Engineer: The target is a flavin reductase from Actinomycetes: MIGTRIDPGILRRVLGQFATGIVVVTAHTDDGLPVGMTVNSFCSVSLEPPLVLFCVSRASRLHPVFTAAPAFAVNVLGEAQRELSLAFARPGLDRFGTLSHRSGAGGVPLLPGALAVVTCTTASVTEAGDHDIVLGRVTELDCDPRSLADPLVFYGGAYRRLASRHADWWTAFS

The starting binder is a nanobody: QVQLQESGGGLVQAGGSLRLSCAASGSISKITTMGWYRQAPGKQREFVAISNDKSSNYAGSVKGRFTISRDNAKNTVYLQMNSLEPEDTAVYYCNVQTVNGPYWGQGTQVTVSA

The predicted pose of the binder on its target:
């Protein structure tokens, strides 16, 4: 089953069977430019203390920004925000362009219309192969409890959406 | 338990300068970020500046006028405030973050007269 080496293409395909949401992590450069990066490597870590993580490729042009930033935000995307996800997945430093944003704790940019925003200070950065793990301590939370929007989903290497909520199966016979 | 002591506040005329310092003492887990917030009478506490070992962020209203710096050997953070304006009048609070939680100082008053 496991040999001496794992093929990266097979690994990527197998890991793609784990459906995730999509987030844009946001921060400032040290000269104040807002930046953001689309990832699906977001994970909750701890409730007390409140900790989350994401991973950043060491090959990313934004790697120096996110590993040095004193604070960052995690912006959880809704299904209507697929184009925003694509915009922040492209190479380059400046993805904000004319996009308006708010500032959160620690001065971090917060994206409009996100399902939820988790604002953090950077707690640690850990090398892990070809990525670094960025651990954040949560300092602010924002979520509109009235929102009925569905999340943007990533599965099998593609954007997906949640199916319509099932009617009760009893209703389906009626 | 971390104790934070701010100092360097006071009264200064507009256009003047002050340097705040905040020394952290006690036994805590590793300090990750240090920063400054301020609160004017009747307003909410607002972000001023934050720094780790590599980079700093500033509020737009203070960028270019204020500089945050750290002395990690002394667990001390500084805020150099230049070109002060009356709108900078506030109580300035030191903030220190660790994995286990934030710590706040008691505050130091900065008053900028016209």
């Amino acid at each position: 089953m496991i040999g001496t080496r794992i093929d990266p293409g097979i690994l990527r395909r197998v890991l793609g069977q784990f459906a995730t949401g999509i987030v844009v992590v946001t921060a400032h450069t040290d000269d104040g430019l807002p930046v953001g990066m689309t990832v699906n490597s977001f994970c909750s870590v701890s409730l007390e203390p409140p900790l989350v993580l994401f991973c950043v490729s060491r090959a990313s042009r934004l790697h120096p920004v996110f590993t040095a930033a004193p604070a960052f935000a995690v912006n959880v995307l809704g299904e209507a925000q697929r184009e925003l996800s694509l915009a922040f997945a492209r190479p380059g430093l400046d993805r904000f362009g004319t996009l308006s944003h708010r500032s959160g704790a620690g001065g971090v940019p917060l994206l409009p219309g996100a399902l939820a925003v988790v604002t953090c200070t950077t707690a640690s950065v850990t090398e892990a192969g070809d990525h670094d793990i960025v651990l954040g301590r949560v300092t602010e939370l924002d979520c509109d409890p009235r929102s009925l929007a569905d999340p943007l989903v990533f599965y099998g290497g593609a954007y997906r959406r949640l199916a319509s909520r099932h009617a009760d199966w009893w209703t389906a016979f009626s | 338990q971390v104790q934070l002591q701010e100092s360097g506040g006071g009264l200064v005329q507009a256009g003047g300068s002050l340097r705040l310092s905040c020394a952290a003492s006690g036994s805590i887990s590793k300090i990750t970020t240090m920063g400054w917030y301020r609160q004017a009478p009747g307003k909410q506490r607002e972000f001023v500046a934050i720094s780790n070992d590599k980079s700093s962020n500033y509020a737009g209203s203070v960028k270019g006028r204020f500089t945050i710096s750290r002395d990690n050997a002394k667990n001390t953070v500084y805020l150099q405030m230049n070109s002060l304006e009356p709108e900078d009048t506030a109580v300035y609070y030191c903030n220190v973050q660790t994995v286990n939680g934030p710590y706040w100082g008691q505050g130091t008053q900065v008053t900028v007269s016209a």

How does it sit, numbering each chain sequentially rather than by an antibody scheme?

Analyst: All structures and effects here are computed, not measured, and come from comparing how predicted interfaces score. Binder T33, I50, N52 and N57 gather around target P70, while binder K54 and S55 rest on target A68. The target's backbone takes hydrogen bonds at A68 and A69 from binder N52, at G106 from binder Y37 and N57, and at D31 from binder K63. Binder F47 covers target G106 and G107, binder T32 meets target A123, and CDR3 reaches target L51, T121 and R137.

Engineer: What about Q to N at position 97 with N to D at position 100?

Analyst: In CDR3, Q97 rests on target T121, and N100 grazes target P49 and R137. The mutant scores above the start and becomes the running best. N97 eases off T121, while D100's backbone hydrogen-bonds to R137. Binder I50 gains target G106, and binder N57 shifts from target P70 to H28. An acid may suit the nearby arginine, but neither substitution is tested alone.

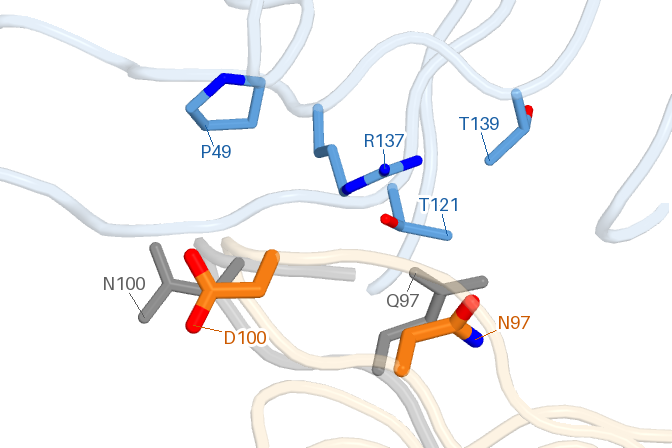
Q to N at position 97 and N to D at position 100 near target T121 and R137, with old side chains gray, new ones orange and target residues blue. In every panel, a dashed line is a polar contact in that particular model; a bond that most other predictions lack is treated as absent in the text.

Engineer: And N to R at position 52, N to Y at position 97 and G to S at position 101?

Analyst: N52, in CDR2, bonds to the backbone of target A68 and A69; N97 and G101 skim target T121 and R137. This scores far below the running best, with no reliable placement. Larger side chains may crowd the interface.

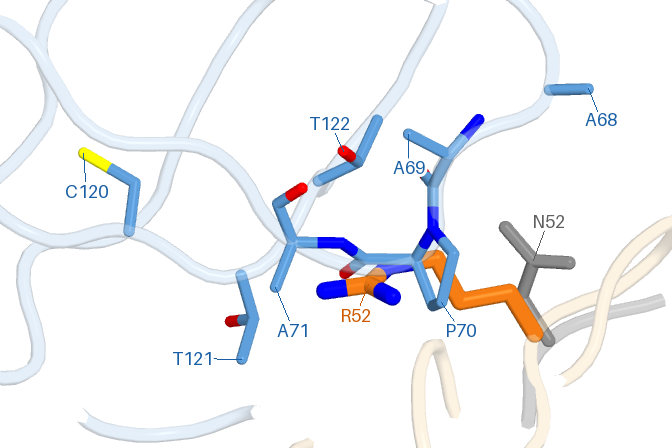
N to R at position 52, overlaid on the earlier pose near target A68, A69 and P70.

Engineer: I to L at position 50, S to G at position 55 and S to D at position 56?

Analyst: In CDR2, I50 lies against target P70 and G106. S55 touches target A68 and bonds to target D30, which S56 brushes. The combination is expected to hurt greatly. Its pose is uncertain, though repulsion between the new aspartate and D30 could contribute.

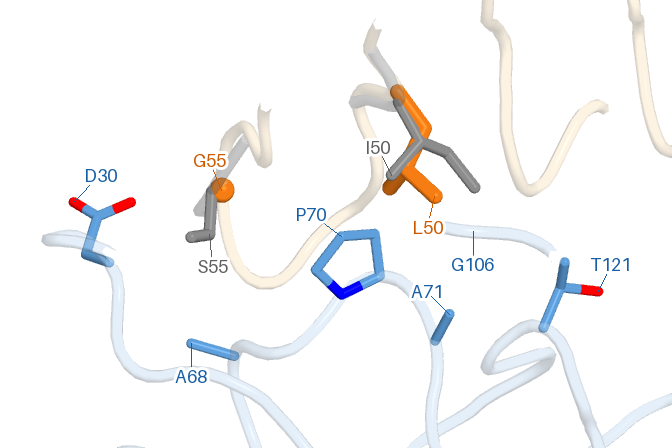
I to L at position 50 and S to G at position 55, overlaid on the earlier pose near target D30, A68 and P70.

Engineer: What does T to H at position 32 do?

Analyst: T32, in CDR1, sits against target A123. The score is essentially level, so threonine stays. Histidine also reaches target T121 and T122, and binder V99 meets target P49, without evident benefit.

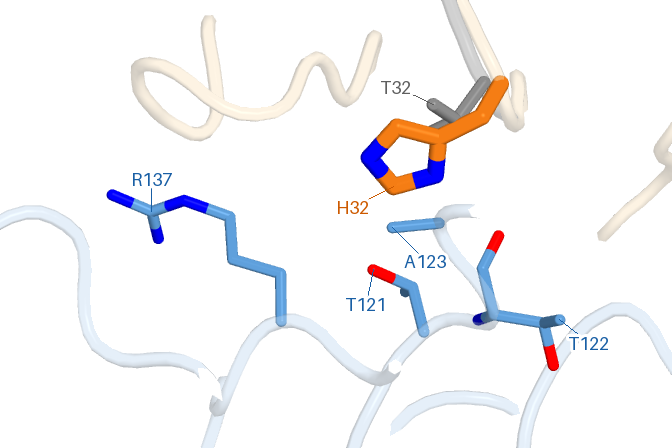
T to H at position 32 beside target T121, T122 and A123.

Engineer: T to F at position 33, S to G at position 55 and D to V at position 100?

Analyst: T33, in CDR1, touches target P70, S55 meets target D30 and A68, and D100's backbone bonds to target R137. The mutant is predicted to bind far worse and finds no dependable pose. Phenylalanine may be too bulky here, though its effect isn't isolated.

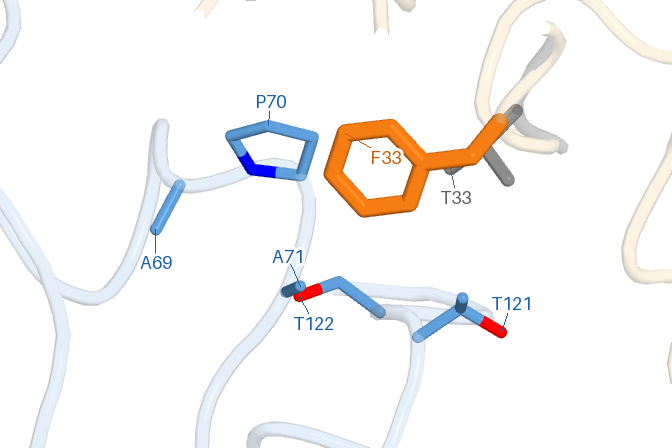
T to F at position 33, overlaid on the earlier pose near target P70 and T121.

Engineer: Suppose T to F at position 33 comes with I to W at position 50 and S to Y at position 55.

Analyst: T33 and I50 flank target P70, and S55 lies by target A68 and D30. This is far inferior by the score. No clear arrangement emerges; three aromatic rings plausibly overfill a closely fitted surface.

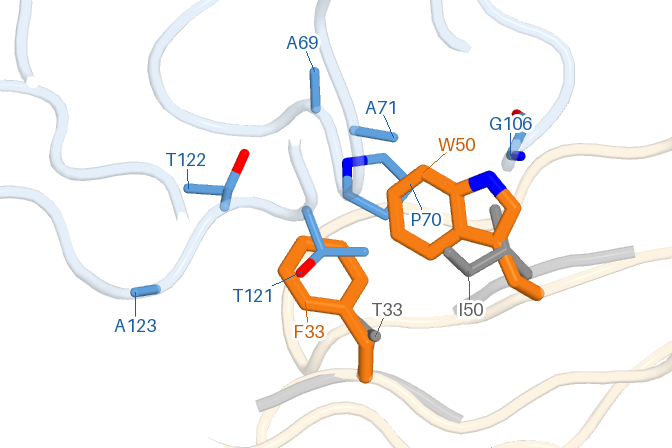
T to F at position 33 and I to W at position 50, overlaid on the earlier pose near target P70 and G106.

Engineer: S to A at position 56?

Analyst: S56 only brushes target D30. The score hardly moves, and serine is retained. Alanine makes the same glancing contact, suggesting the hydroxyl contributes little.

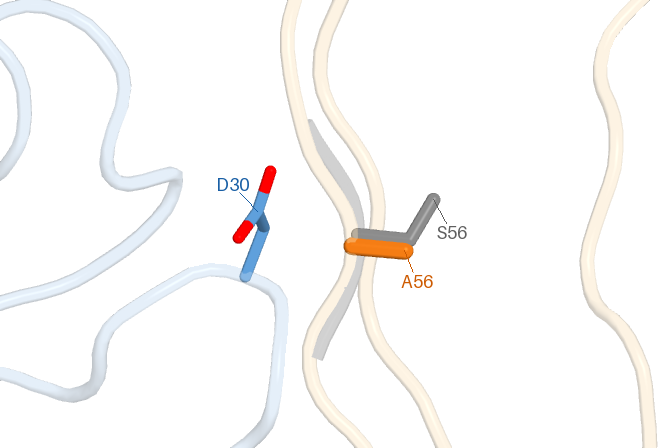
S to A at position 56 beside target D30.

Engineer: How about T to I at position 33, N to S at position 52 and V to L at position 99?

Analyst: T33 and N52 touch target P70, with N52 bonding to the adjacent backbone, and V99 meets target L51 and R137. The mutant scores far below the running best. Its placement is unresolved, perhaps partly because serine is too short for asparagine's hydrogen bonds.

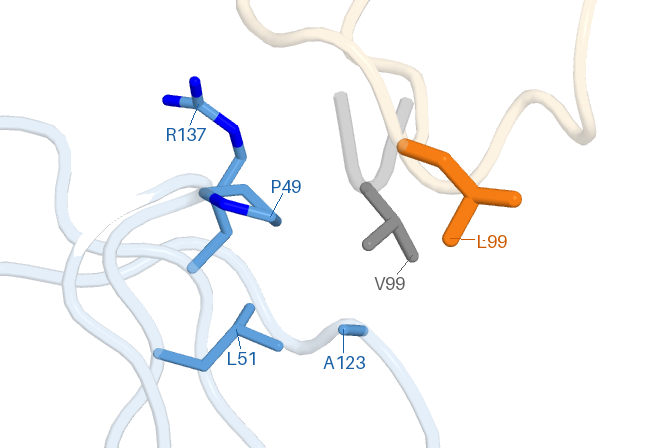
V to L at position 99, overlaid on the earlier pose near target L51, A123 and R137.

Engineer: N to S at position 52, S to N at position 55 and N to S at position 57?

Analyst: These CDR2 residues all hydrogen-bond to the target: N52 to A68 and A69, S55 to D30, and N57 to G106. The set is expected to hurt badly, leaving no trustworthy pose. All remain polar, so reach and geometry probably matter.

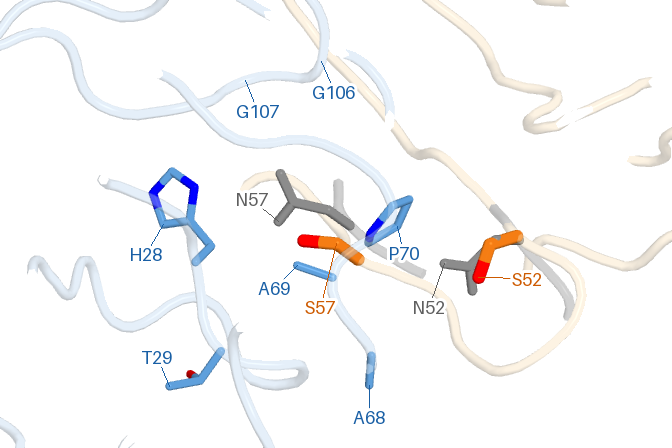
N to S at positions 52 and 57 near target H28, A68, A69 and G106.

Engineer: What happens with P to E at position 102?

Analyst: P102, in CDR3, grazes target R137. The modelled interface improves, and E102 joins the running best. Glutamate only skims target R137 and T139, so attraction to the arginine is a likelier reason than packing.

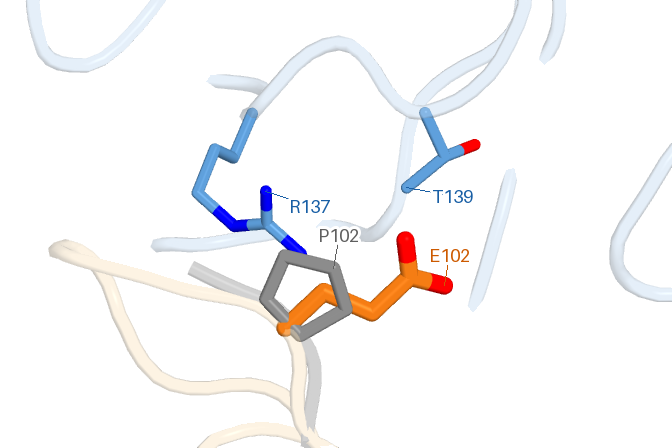
P to E at position 102 beside target R137 and T139.

Engineer: T to D at position 33?

Analyst: T33 now nestles against target P70 and T121. This single substitution is predicted to bind far worse. No convincing pose remains, possibly because burying a charge against proline is costly.

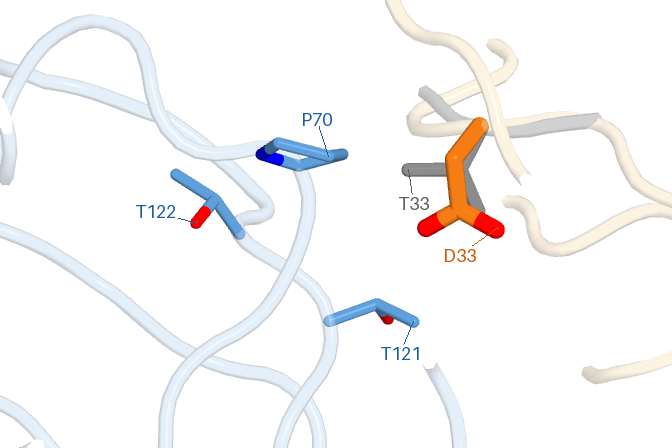
T to D at position 33, overlaid on the earlier pose near target P70 and T121.

Engineer: S to G at position 29, V to I at position 99 and G to A at position 101?

Analyst: S29, in CDR1, has no consistent partner. V99 now only grazes target P49, L51, A123 and R137, and G101 skims that arginine. The mutant is superior by the score, and all three substitutions carry forward. I99 settles against L51 and A123, while G29 stays clear and A101 remains marginal. Binder S55 and S56 lose bonds to target D30, and binder N97 loses packing against target T121. Isoleucine's extra carbon may fill a hydrophobic gap, but its share of the gain is unknown.

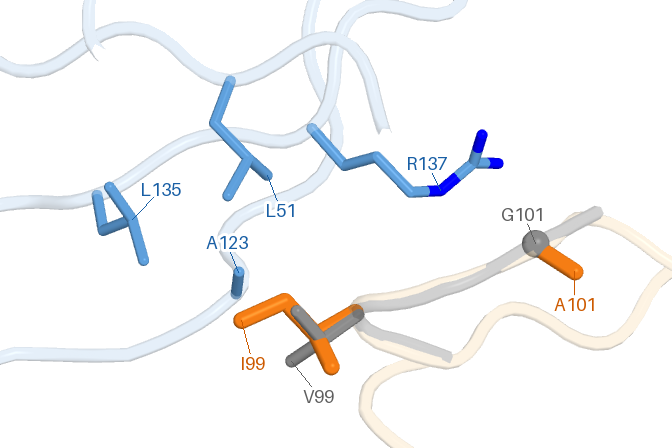
V to I at position 99 and G to A at position 101 near target L51, A123 and R137.

Engineer: N to L at position 52, S to W at position 55 and T to E at position 98?

Analyst: N52 bonds to target A68 and A69, S55 rests on A68, and T98's backbone, in CDR3, bonds to target R137. The result is far inferior by the score, with no settled pose. Leucine's side chain cannot hydrogen-bond, which is one possible cause.

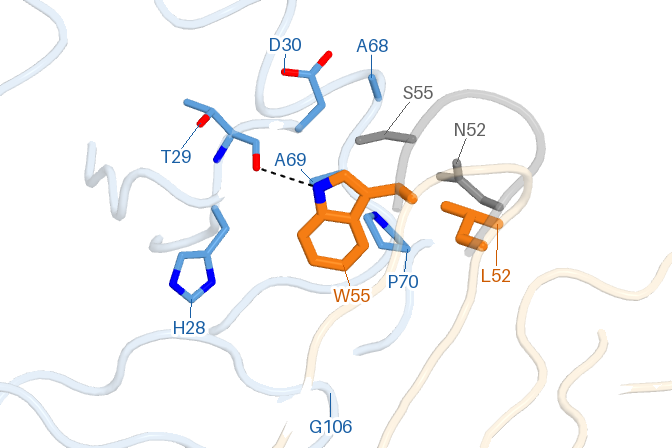
N to L at position 52 and S to W at position 55 near target D30, A68 and P70.

Engineer: And K to S at position 54, N to L at position 57 and A to E at position 101?

Analyst: K54 bonds to target T67's backbone and touches target A68, N57 bonds to target H28 and G106, and A101 brushes target R137. The modelled interface deteriorates sharply. S54 and L57 still touch A68 and H28 but lose those bonds, and E101 remains peripheral. Binder I50 leaves G106, although binder D100 regains its backbone bond to R137. The lost CDR2 bonds probably outweigh that gain.

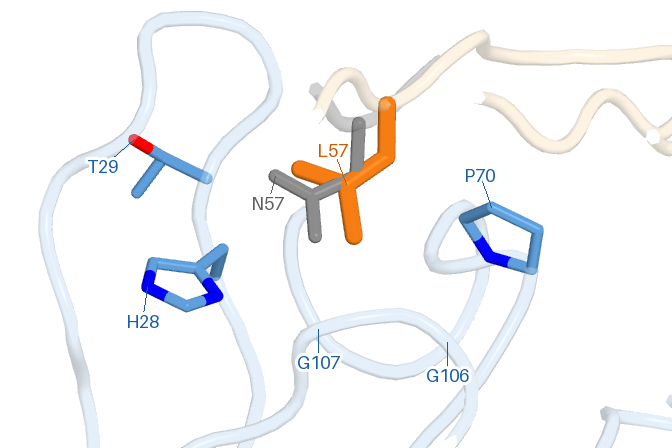
N to L at position 57 near target H28, P70 and G106.

Engineer: I to V at position 50?

Analyst: I50 spans target P70 and G106. The mutant scores below the running best. Valine keeps P70 but loses G106, apparently lacking the length to bridge them.

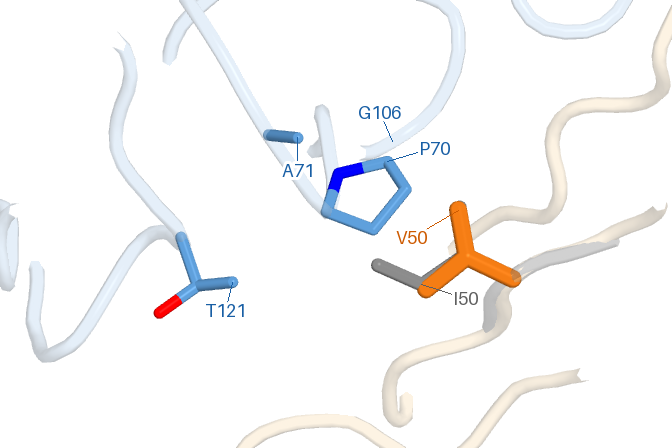
I to V at position 50 near target P70 and G106.

Engineer: What about N to E at position 57?

Analyst: N57 hydrogen-bonds to target H28 and the backbone of target G106. The substitution is expected to hurt greatly. Glutamate lies against target H28 and P70 without those bonds; binder I50 loses G106, and binder I99 loses target A123. The site likely needs a hydrogen-bond donor, which asparagine's amide supplies and a carboxylate cannot.

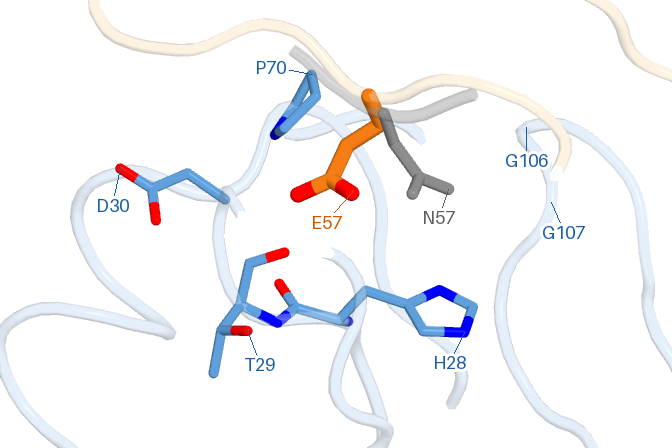
N to E at position 57 near target H28, P70 and G106.

Engineer: T to N at position 32?

Analyst: T32 still rests on target A123. The mutant scores about the same and is not kept. N32 adds a bond to A123's backbone, binder S55 and S56 bond to target D30 again, and binder N97 meets target T121. The contacts don't explain why no gain follows.

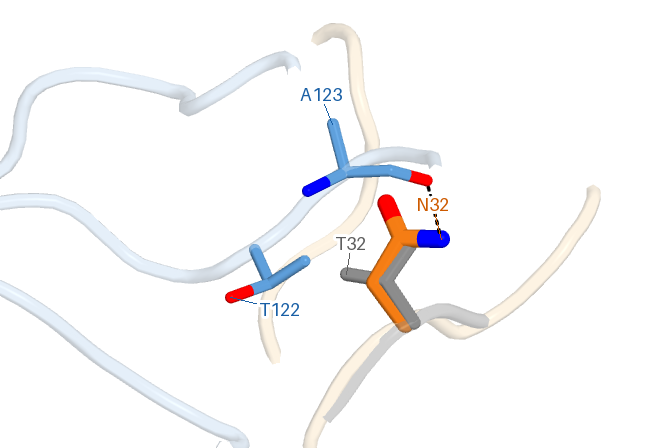
T to N at position 32 beside target T122 and A123.

Engineer: N to S at position 57 with I to P at position 99?

Analyst: N57 bonds to target H28 and G106, while I99 presses on target L51 and A123. This mutant is predicted to bind worse. Both replacements make only glancing contacts, though binder N97 regains target T121. Shorter reach at either position could be responsible.

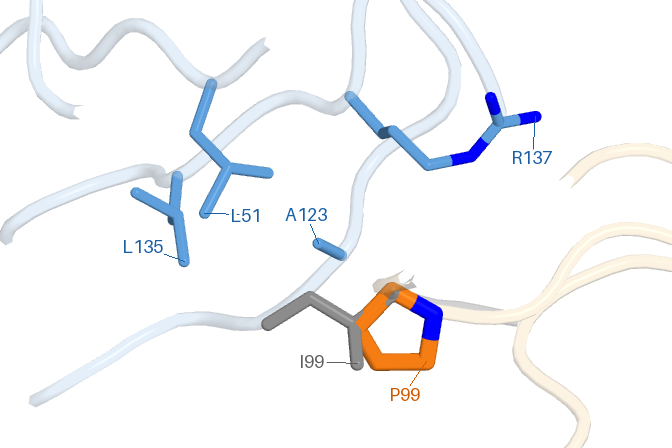
I to P at position 99 near target L51, A123 and R137.

Engineer: Which design is best overall?

Analyst: This one, which scores far above the start and has a confidently predicted interface: QVQLQESGGGLVQAGGSLRLSCAASGSIGKITTMGWYRQAPGKQREFVAISNDKSSNYAGSVKGRFTISRDNAKNTVYLQMNSLEPEDTAVYYCNVNTIDAEYWGQGTQVTVSA

It carries S to G at position 29, Q to N at position 97, V to I at position 99, N to D at position 100, G to A at position 101 and P to E at position 102.

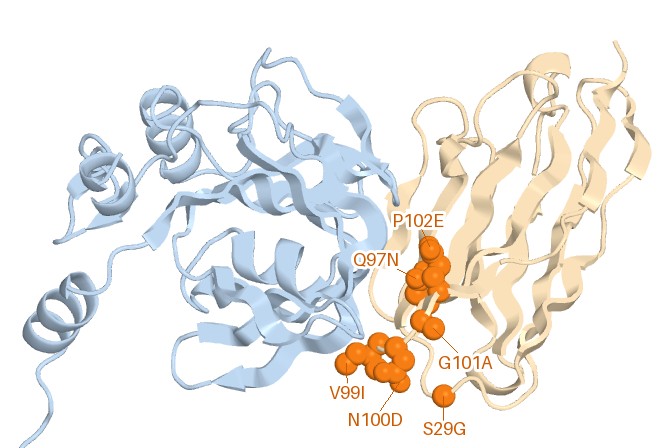
The final complex, with the target pale blue, the binder pale orange and side chains that differ from the start as orange spheres.

Engineer: So what does this target want from a binder?

Analyst: The predictions favor a close fit around target P70, with compact, uncharged threonine at binder position 33 and isoleucine at 50, long enough to reach target G106. They favor asparagine at 52 and 57 for hydrogen bonds to the target's backbone, supported by binder Y37, F47, K54 and K63. In CDR3, they favor hydrophobic I99 against target L51 and A123, and N97, D100 and E102 near target R137, although only E102's benefit is isolated. Binder positions 32 and 56 tolerate the substitutions tried, without gain.

The clearest things to avoid are acids at 33 or 57 and a shorter side chain at 50. Replacing N52 or putting aromatic bulk at 33, 50 or 55 also looks unfavorable, though that evidence comes only from combined substitutions.